# Fitting a minibinder to a plasmid stabilization protein

How can a small protein cover a surface where oily side chains lie among charged ones? Burying nonpolar groups is generally favorable, but taking water away from a charge is costly unless a partner replaces it. This site on a plasmid stabilization protein from Pseudomonadota, formed by helices and an adjoining strand, posed that problem for an 83-residue helical minibinder.

Target sequence: MKVVFLKEAEADLHDLRTYFIQQFSNAAWLAHSRKLKQATLKLAKFPQIGSVPDEIAHLGLLQYRHFVIGQTRVIYEIQPDIIIHIVCDTRRNMRTLLTQRLLRA

Starting binder: MSKLSKEELEEYFDEALEIFEELADDEEYDKKLIEILQITDEELFYEKMARFVLEWAKKNPELKSKKYRRIVEISEKLVESAQ

Predicted complex (target, then binder):
């Protein structure tokens, strides 16, 4: 199954890189990017490895799934390809962030 | 015969990332890495990574030094096997 990053999710990857380099190092960014890559390759083979987060299930947003790599959360949906909507810090309010992304689109 | 094992491909990826670390004073390198990271077809991912390494090897002769010779040779094999 194909995995597609939306433009906003691609921008999130650039922001993630900036964060890691500023807070840790370029080596930390590269190590994290390797883990992220392995996770997206697995997602392409097993699209339902993520789960519907409880905090957005109550909003009826059952099409969105997530998984976590370290402190990075990836929010995606299956349609018929896998669409990566958001790549964010796990401490971000997922309901607010997803709502903002839908209103801006 | 031209296919690398999963462990060999993961080692190649680690070594290619070290090249990015040592040469990534250039914003263009960072943008290319992020573009390649979005490729989810595994064969295409390794092909694009290998083509990027070879392209930068042509522009950066130090990549052909003793330190980087192995990664360049593997990249050549990956591009060949993608035919």

All structures and binding effects described here were computed predictions, not experimental measurements.

At the start, the binder's first helix lay against target Leu30, Arg34 and Lys37. Its second helix reached target Phe5, Leu13, His14, Arg17 and Trp29, the following loop met target Val3, and its third helix touched target Lys37. Each trial edited the best design so far, called the current lead, beginning with this one.

## Trial 1: p.Leu33Trp, p.Ile34Gln, p.Gln38Met, p.Thr40Lys

Together, these edits were predicted to hurt binding. Binder Ile34 had rested against target Leu13 and His14, binder Gln38 had touched target Phe5, and binder Thr40 had hydrogen-bonded to the backbone of target Val3. The variant could not be placed reliably, so lost nonpolar contact and loss of the threonine hydroxyl were only possible causes. The starting design remained the current lead.

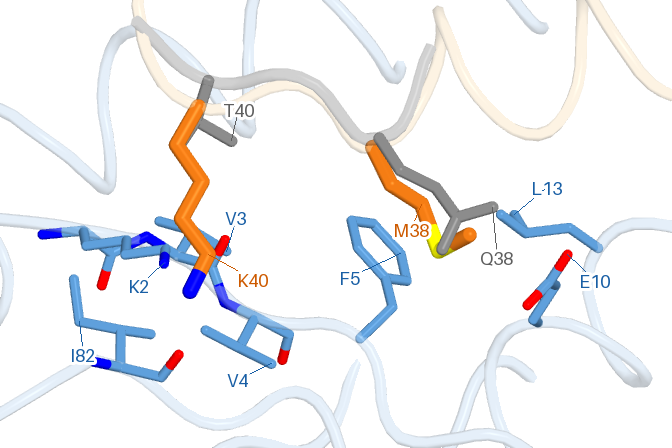
Edits p.Thr40Lys and p.Gln38Met overlaid on the earlier pose near target Val3, Phe5 and Leu13, with old side chains gray, new ones orange and target residues blue. These views use one predicted model apiece and draw its polar contacts as dashes; the text counts only contacts that most of the models share.

## Trial 2: p.Leu17Gln, p.Glu21Leu

The complex with this variant was modelled as far tighter than with the current lead, and both edits were kept. Binder Glu21 had touched target Leu30, whereas leucine also reached target Asn26 and Trp29. Binder position 17 gave up target Arg34 and only grazed Leu30. The binder shifted, its Asp26 gaining a salt bridge to target Arg17. Replacing a charge beside a nonpolar patch plausibly helped, although neither edit was tested alone.

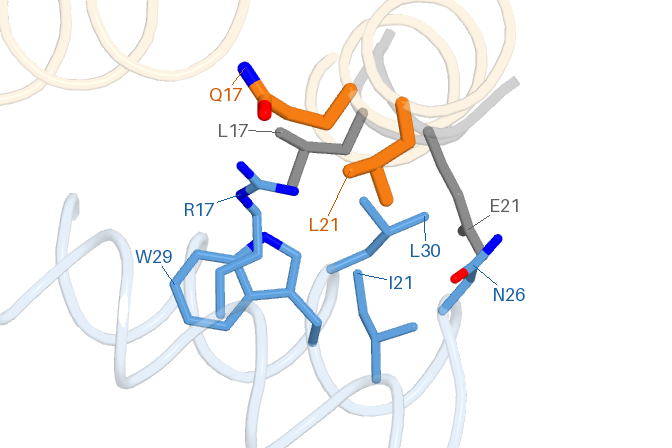
Edits p.Glu21Leu and p.Leu17Gln near target Asn26, Trp29 and Leu30, with the old binder overlaid on the new pose.

## Trial 3: p.Glu18Trp, p.Asp26Asn, p.Ile34Asn, p.Thr40Ser

This variant was predicted to be a far weaker binder than the current lead. No dependable pose emerged. Asparagine lacked the charge that had paired binder Asp26 with target Arg17, and probably made a poor substitute for binder Ile34 against target Phe5 and Leu13. Serine also lacked the methyl group of binder Thr40, a neighbor of target Val3 and Ala44.

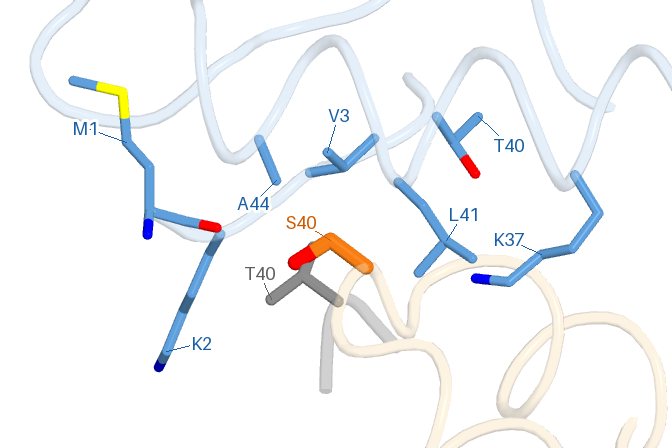
Edit p.Thr40Ser overlaid on the earlier pose near target Met1, Val3 and Ala44.

## Trial 4: p.Leu21Asp, p.Asp26Glu, p.Ile34Arg, p.Phe45Asp

These edits severely hurt predicted binding. Charges replaced binder Leu21 beside target Trp29 and Leu30, binder Ile34 beside target Phe5 and Leu13, and binder Phe45 against target Lys37. The cost of burying those charges offered a likely explanation, but the variant's placement was too uncertain to check it.

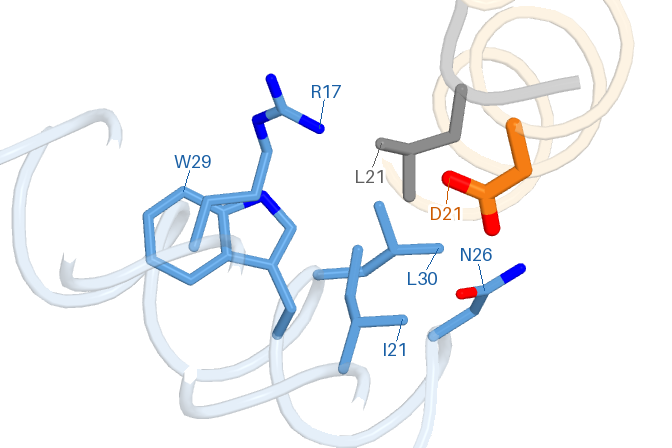
Edit p.Leu21Asp overlaid on the earlier pose near target Asn26, Trp29 and Leu30.

## Trial 5: p.Leu21Gly, p.Leu37Glu, p.Glu42Met

The resulting complex was computed to hold far less tightly than the current lead's. In a different pose, binder position 37 left target Phe5, Leu36 and Lys37 and formed a salt bridge with target Arg34. Binder Gly21 lost the patch around target Trp29, while binder position 42 had no lasting contact before or after. The new charge pair apparently could not repay the loss of both leucines.

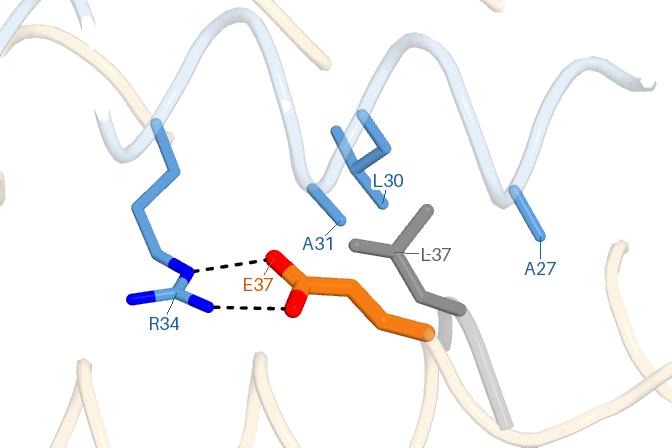
Edit p.Leu37Glu near target Leu30, Ala31 and Arg34, with the old binder overlaid on the new pose.

## Trial 6: p.Leu21Phe, p.Leu33Tyr, p.Leu37Ile

This variant was a weaker predicted binder than the current lead. Binder Tyr33 gained a hydrogen bond to target Ser33, but binder Phe21 no longer reached target Trp29, and binder Ile37 lost target Phe5 and Leu36. As the pose shifted, binder Asp26 also parted from target Arg17. The replacements were all largely hydrophobic, suggesting that shape mattered too.

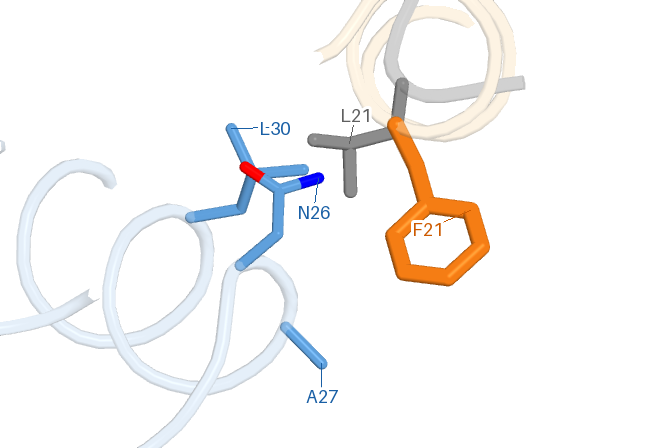
Edit p.Leu21Phe near target Asn26, Ala27 and Leu30, with the old binder overlaid on the new pose.

## Trial 7: p.Asp14Asn, p.Glu18Asn, p.Leu33Lys

This combination was predicted to hurt binding greatly, and it yielded no trustworthy pose. Binder Asp14 had paired with target Arg34, while binder Glu18 and Leu33 had touched target Leu30 and Trp29, respectively. Removing acids and adding lysine may have made the binder less suited to this basic surface, besides sacrificing a nonpolar contact.

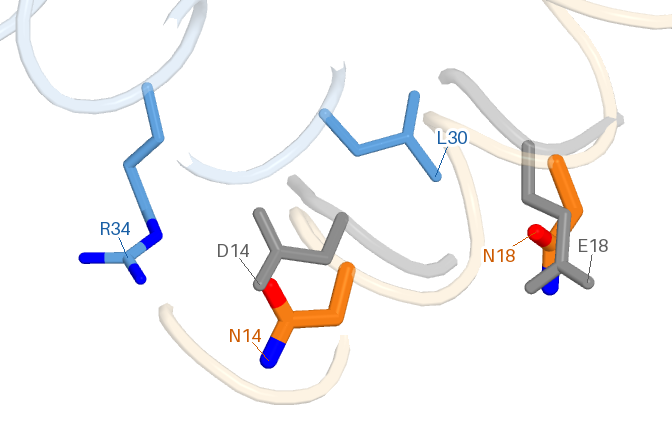
Edits p.Asp14Asn and p.Glu18Asn overlaid on the earlier pose near target Leu30 and Arg34.

## Trial 8: p.Phe13Glu, p.Asp14Ile, p.Asp30Glu, p.Leu37Lys

The modelled association was far weaker than the current lead's, and its geometry was unresolved. Binder Leu37 had nestled against target Phe5, Leu36 and Lys37, where lysine would presumably face both burial and a like charge. The other edits could have disturbed binder Phe13 against the target helix, or the salt bridges from binder Asp14 and Asp30 to target Arg34 and Arg17.

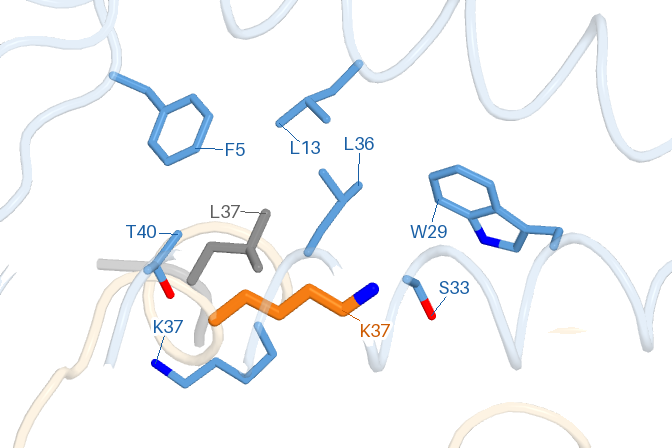
Edit p.Leu37Lys overlaid on the earlier pose near target Phe5, Leu36 and Lys37.

## Trial 9: p.Phe13His, p.Glu18Ile, p.Gln38Val

This variant was expected to be a much weaker binder than the current lead. Binder His13 lost phenylalanine's hold on target Ser33, Arg34 and Lys37. Binder Val38 still touched target Phe5 but lacked glutamine's hydrogen bond to its backbone, and binder Ile18 stayed against target Leu30. A shift also separated binder Asp26 from target Arg17, so the damage may have been spread across the interface.

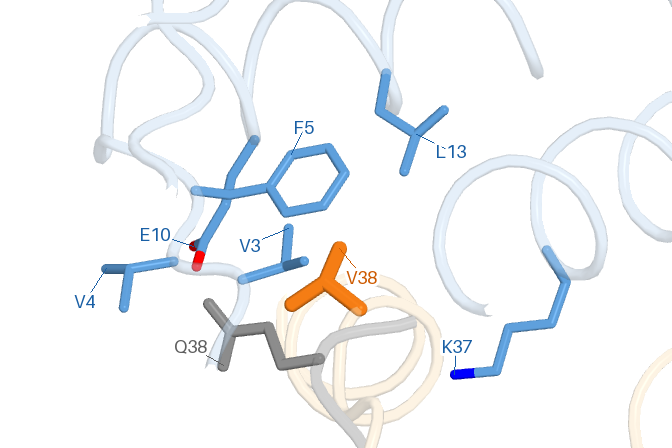
Edit p.Gln38Val near target Val3, Val4 and Phe5.

## Trial 10: p.Asp30Lys, p.Ile36Val, p.Phe45Pro

These edits sharply reduced predicted binding and left the pose uncertain. Binder Asp30 had hydrogen-bonded to target His14 and paired with target Arg17, so reversing its charge probably introduced repulsion. Binder Ile36 and Phe45 had both contacted target Lys37, and proline might also have distorted the binder's third helix.

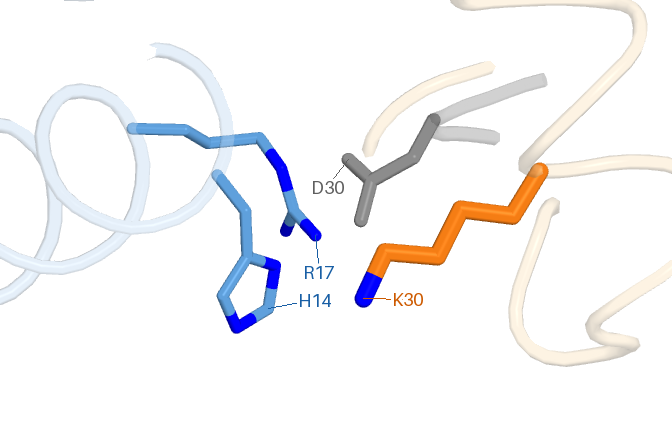
Edit p.Asp30Lys overlaid on the earlier pose near target His14 and Arg17.

## Trial 11: p.Asp14Trp, p.Glu18Trp

The complex was predicted to be much looser than the current lead's. Tryptophan could not reproduce the salt bridge from binder Asp14 to target Arg34, and may have been too bulky where binder Glu18 had met target Leu30. Without a reliable structure, crowding remained a conjecture.

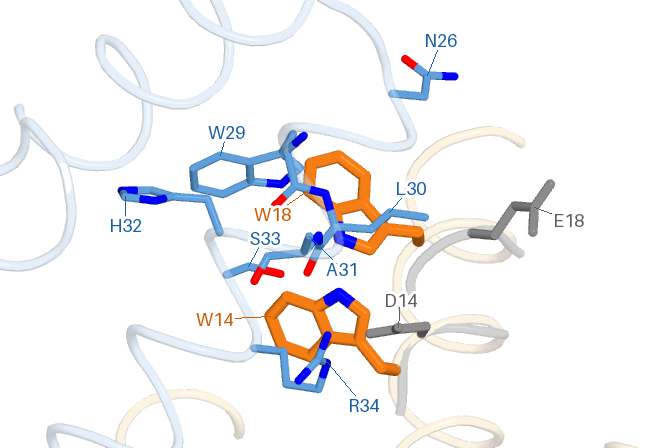
Edits p.Asp14Trp and p.Glu18Trp overlaid on the earlier pose near target Leu30 and Arg34.

## Trial 12: p.Glu10Ser, p.Leu21Tyr, p.Thr40Phe

This variant was computed to be a far weaker binder than the current lead, with no convincing placement. Binder Glu10 had hydrogen-bonded to target Gln38, and binder Thr40 to the backbone of target Met1. Serine may have been too short, while aromatic rings may have fitted poorly in the binder's loop or in place of its Leu21 beside target Trp29.

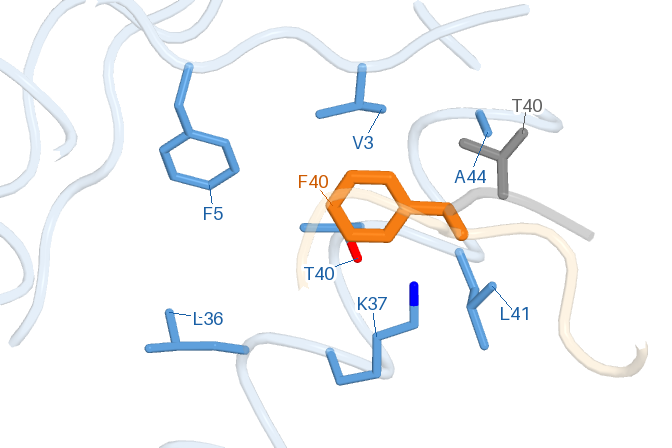
Edit p.Thr40Phe overlaid on the earlier pose near target Val3, Leu41 and Ala44.

## Trial 13: p.Glu10Trp, p.Ile36Trp, p.Phe45Leu

Together, these edits helped predicted binding and were carried forward. Binder Trp10 spread across target Arg34, Lys37, Gln38 and Leu41. Binder Trp36 retained a backbone hydrogen bond with target Lys37, which binder Leu45 also still touched. Elsewhere, binder Glu7 gained a salt bridge to target Arg34. Covering the carbon-rich stems of the target's long side chains may have helped, but no single edit could be credited.

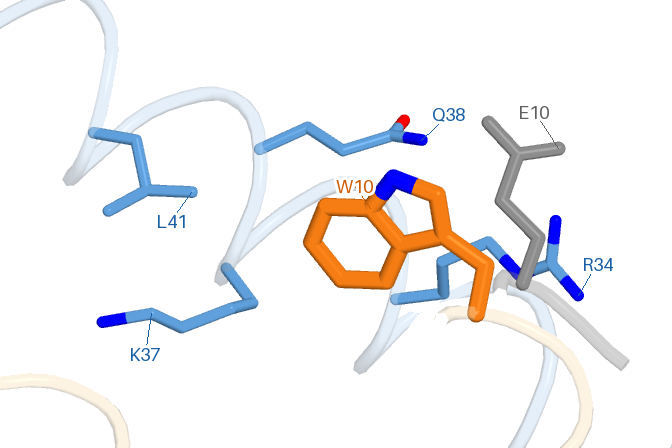
Edit p.Glu10Trp near target Arg34, Lys37, Gln38 and Leu41.

## Trial 14: p.Trp10Lys, p.Glu11Ala, p.Asp30Pro, p.Glu42Tyr

The target was predicted to hold this variant far less tightly than the current lead, and no clear pose was found. Replacing binder Trp10 would have put a positive charge near target Arg34 and Lys37. Proline removed the acid facing target Arg17 and may have disrupted the binder's second helix. Binder Glu11 had only brushed target Arg34, while binder Glu42 had rested on target Leu41.

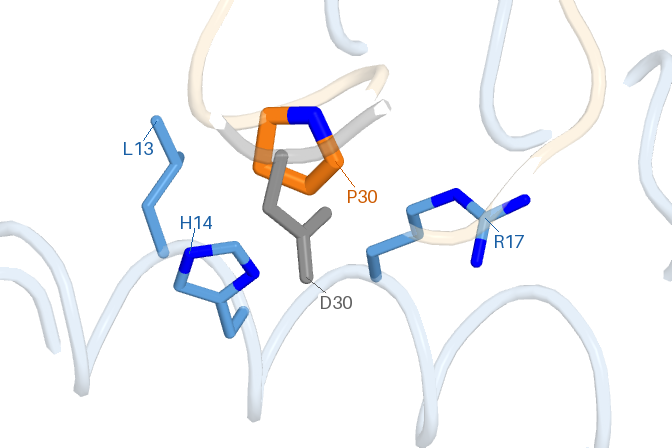
Edit p.Asp30Pro near target Leu13, His14 and Arg17.

## Trial 15: p.Trp10Glu, p.Asp14Met, p.Gln38Ser, p.Glu43Asp

This variant was a stronger predicted binder than the current lead and replaced it. Binder Met14 lay against target Arg34 in place of a salt bridge. Binder Gln17 gained a hydrogen bond to that arginine, and binder Leu21 regained target Trp29. However, binder Glu10 only skimmed target Arg34, binder Ser38 scarcely reached target Val3 and Phe5, and binder position 43 still made no persistent contact. These mixed changes did not fully explain the gain.

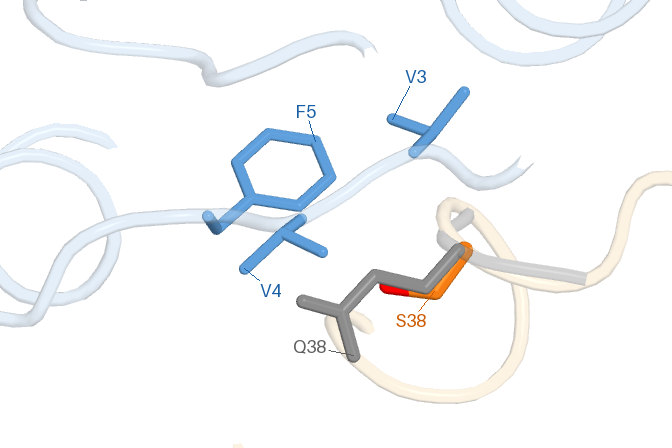
Edit p.Gln38Ser near target Val3, Val4 and Phe5.

## Trial 16: p.Ser2Gly, p.Lys48Arg

This pair was predicted to hurt binding and was dropped. Neither binder position, near the amino terminus and in the third helix, steadily touched the target before or after. Binder Gln17 lost its hydrogen bond to target Arg34 and binder Leu21 lost target Trp29, although other contacts formed. Any effect was presumably indirect.

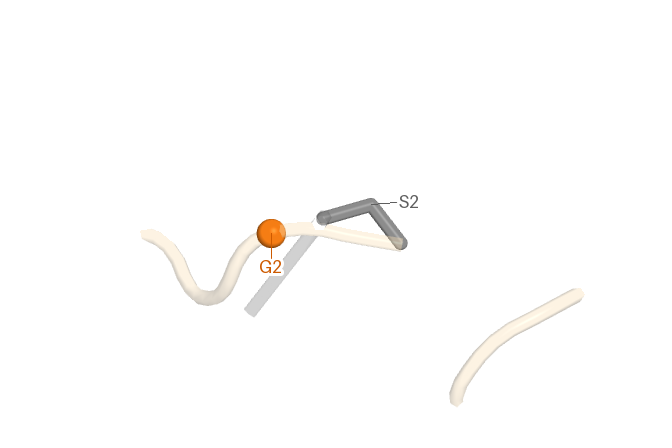
Edit p.Ser2Gly with the old binder overlaid on the new pose and no target residue close enough to draw.

## The final design

The best design came from trial 15 and was predicted to bind far better than the start, with a confidently modelled interface. It carried p.Asp14Met, p.Leu17Gln, p.Glu21Leu, p.Ile36Trp, p.Gln38Ser, p.Glu43Asp and p.Phe45Leu, while binder position 10 had returned to glutamate.

Final binder: MSKLSKEELEEYFMEAQEIFLELADDEEYDKKLIEWLSITDEDLLYEKMARFVLEWAKKNPELKSKKYRRIVEISEKLVESAQ

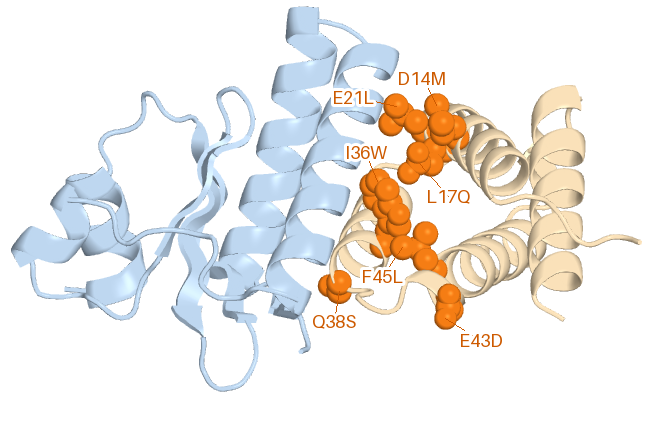
The final complex, with the target pale blue, the binder pale orange and side chains that differ from the start as orange spheres.

## What this target wants from a binder

Because edits came in groups, preferences at single positions remained inferences. The predictions favored a core of aliphatic side chains: binder Leu21 and Leu33 against target Trp29, and binder Ile34 and Leu37 against target Phe5 and Leu13. Beside it, they favored acidic binder Asp26 and Asp30 facing target His14 and Arg17, and the small, hydrogen-bonding binder Thr40 at the target's amino terminus.

Around target Arg34 and Lys37, the favored design used nonpolar contact from binder Met14, Trp36 and Leu45, with hydrogen bonds from binder Gln17 and the backbone of binder Trp36 and Ile39. It needed neither tryptophan at binder position 10 nor an acid at 14.

The predictions disfavored combinations that put charged, polar or bulky aromatic side chains into the aliphatic core, removed the acids facing target Arg17, or placed proline in the binder's helices.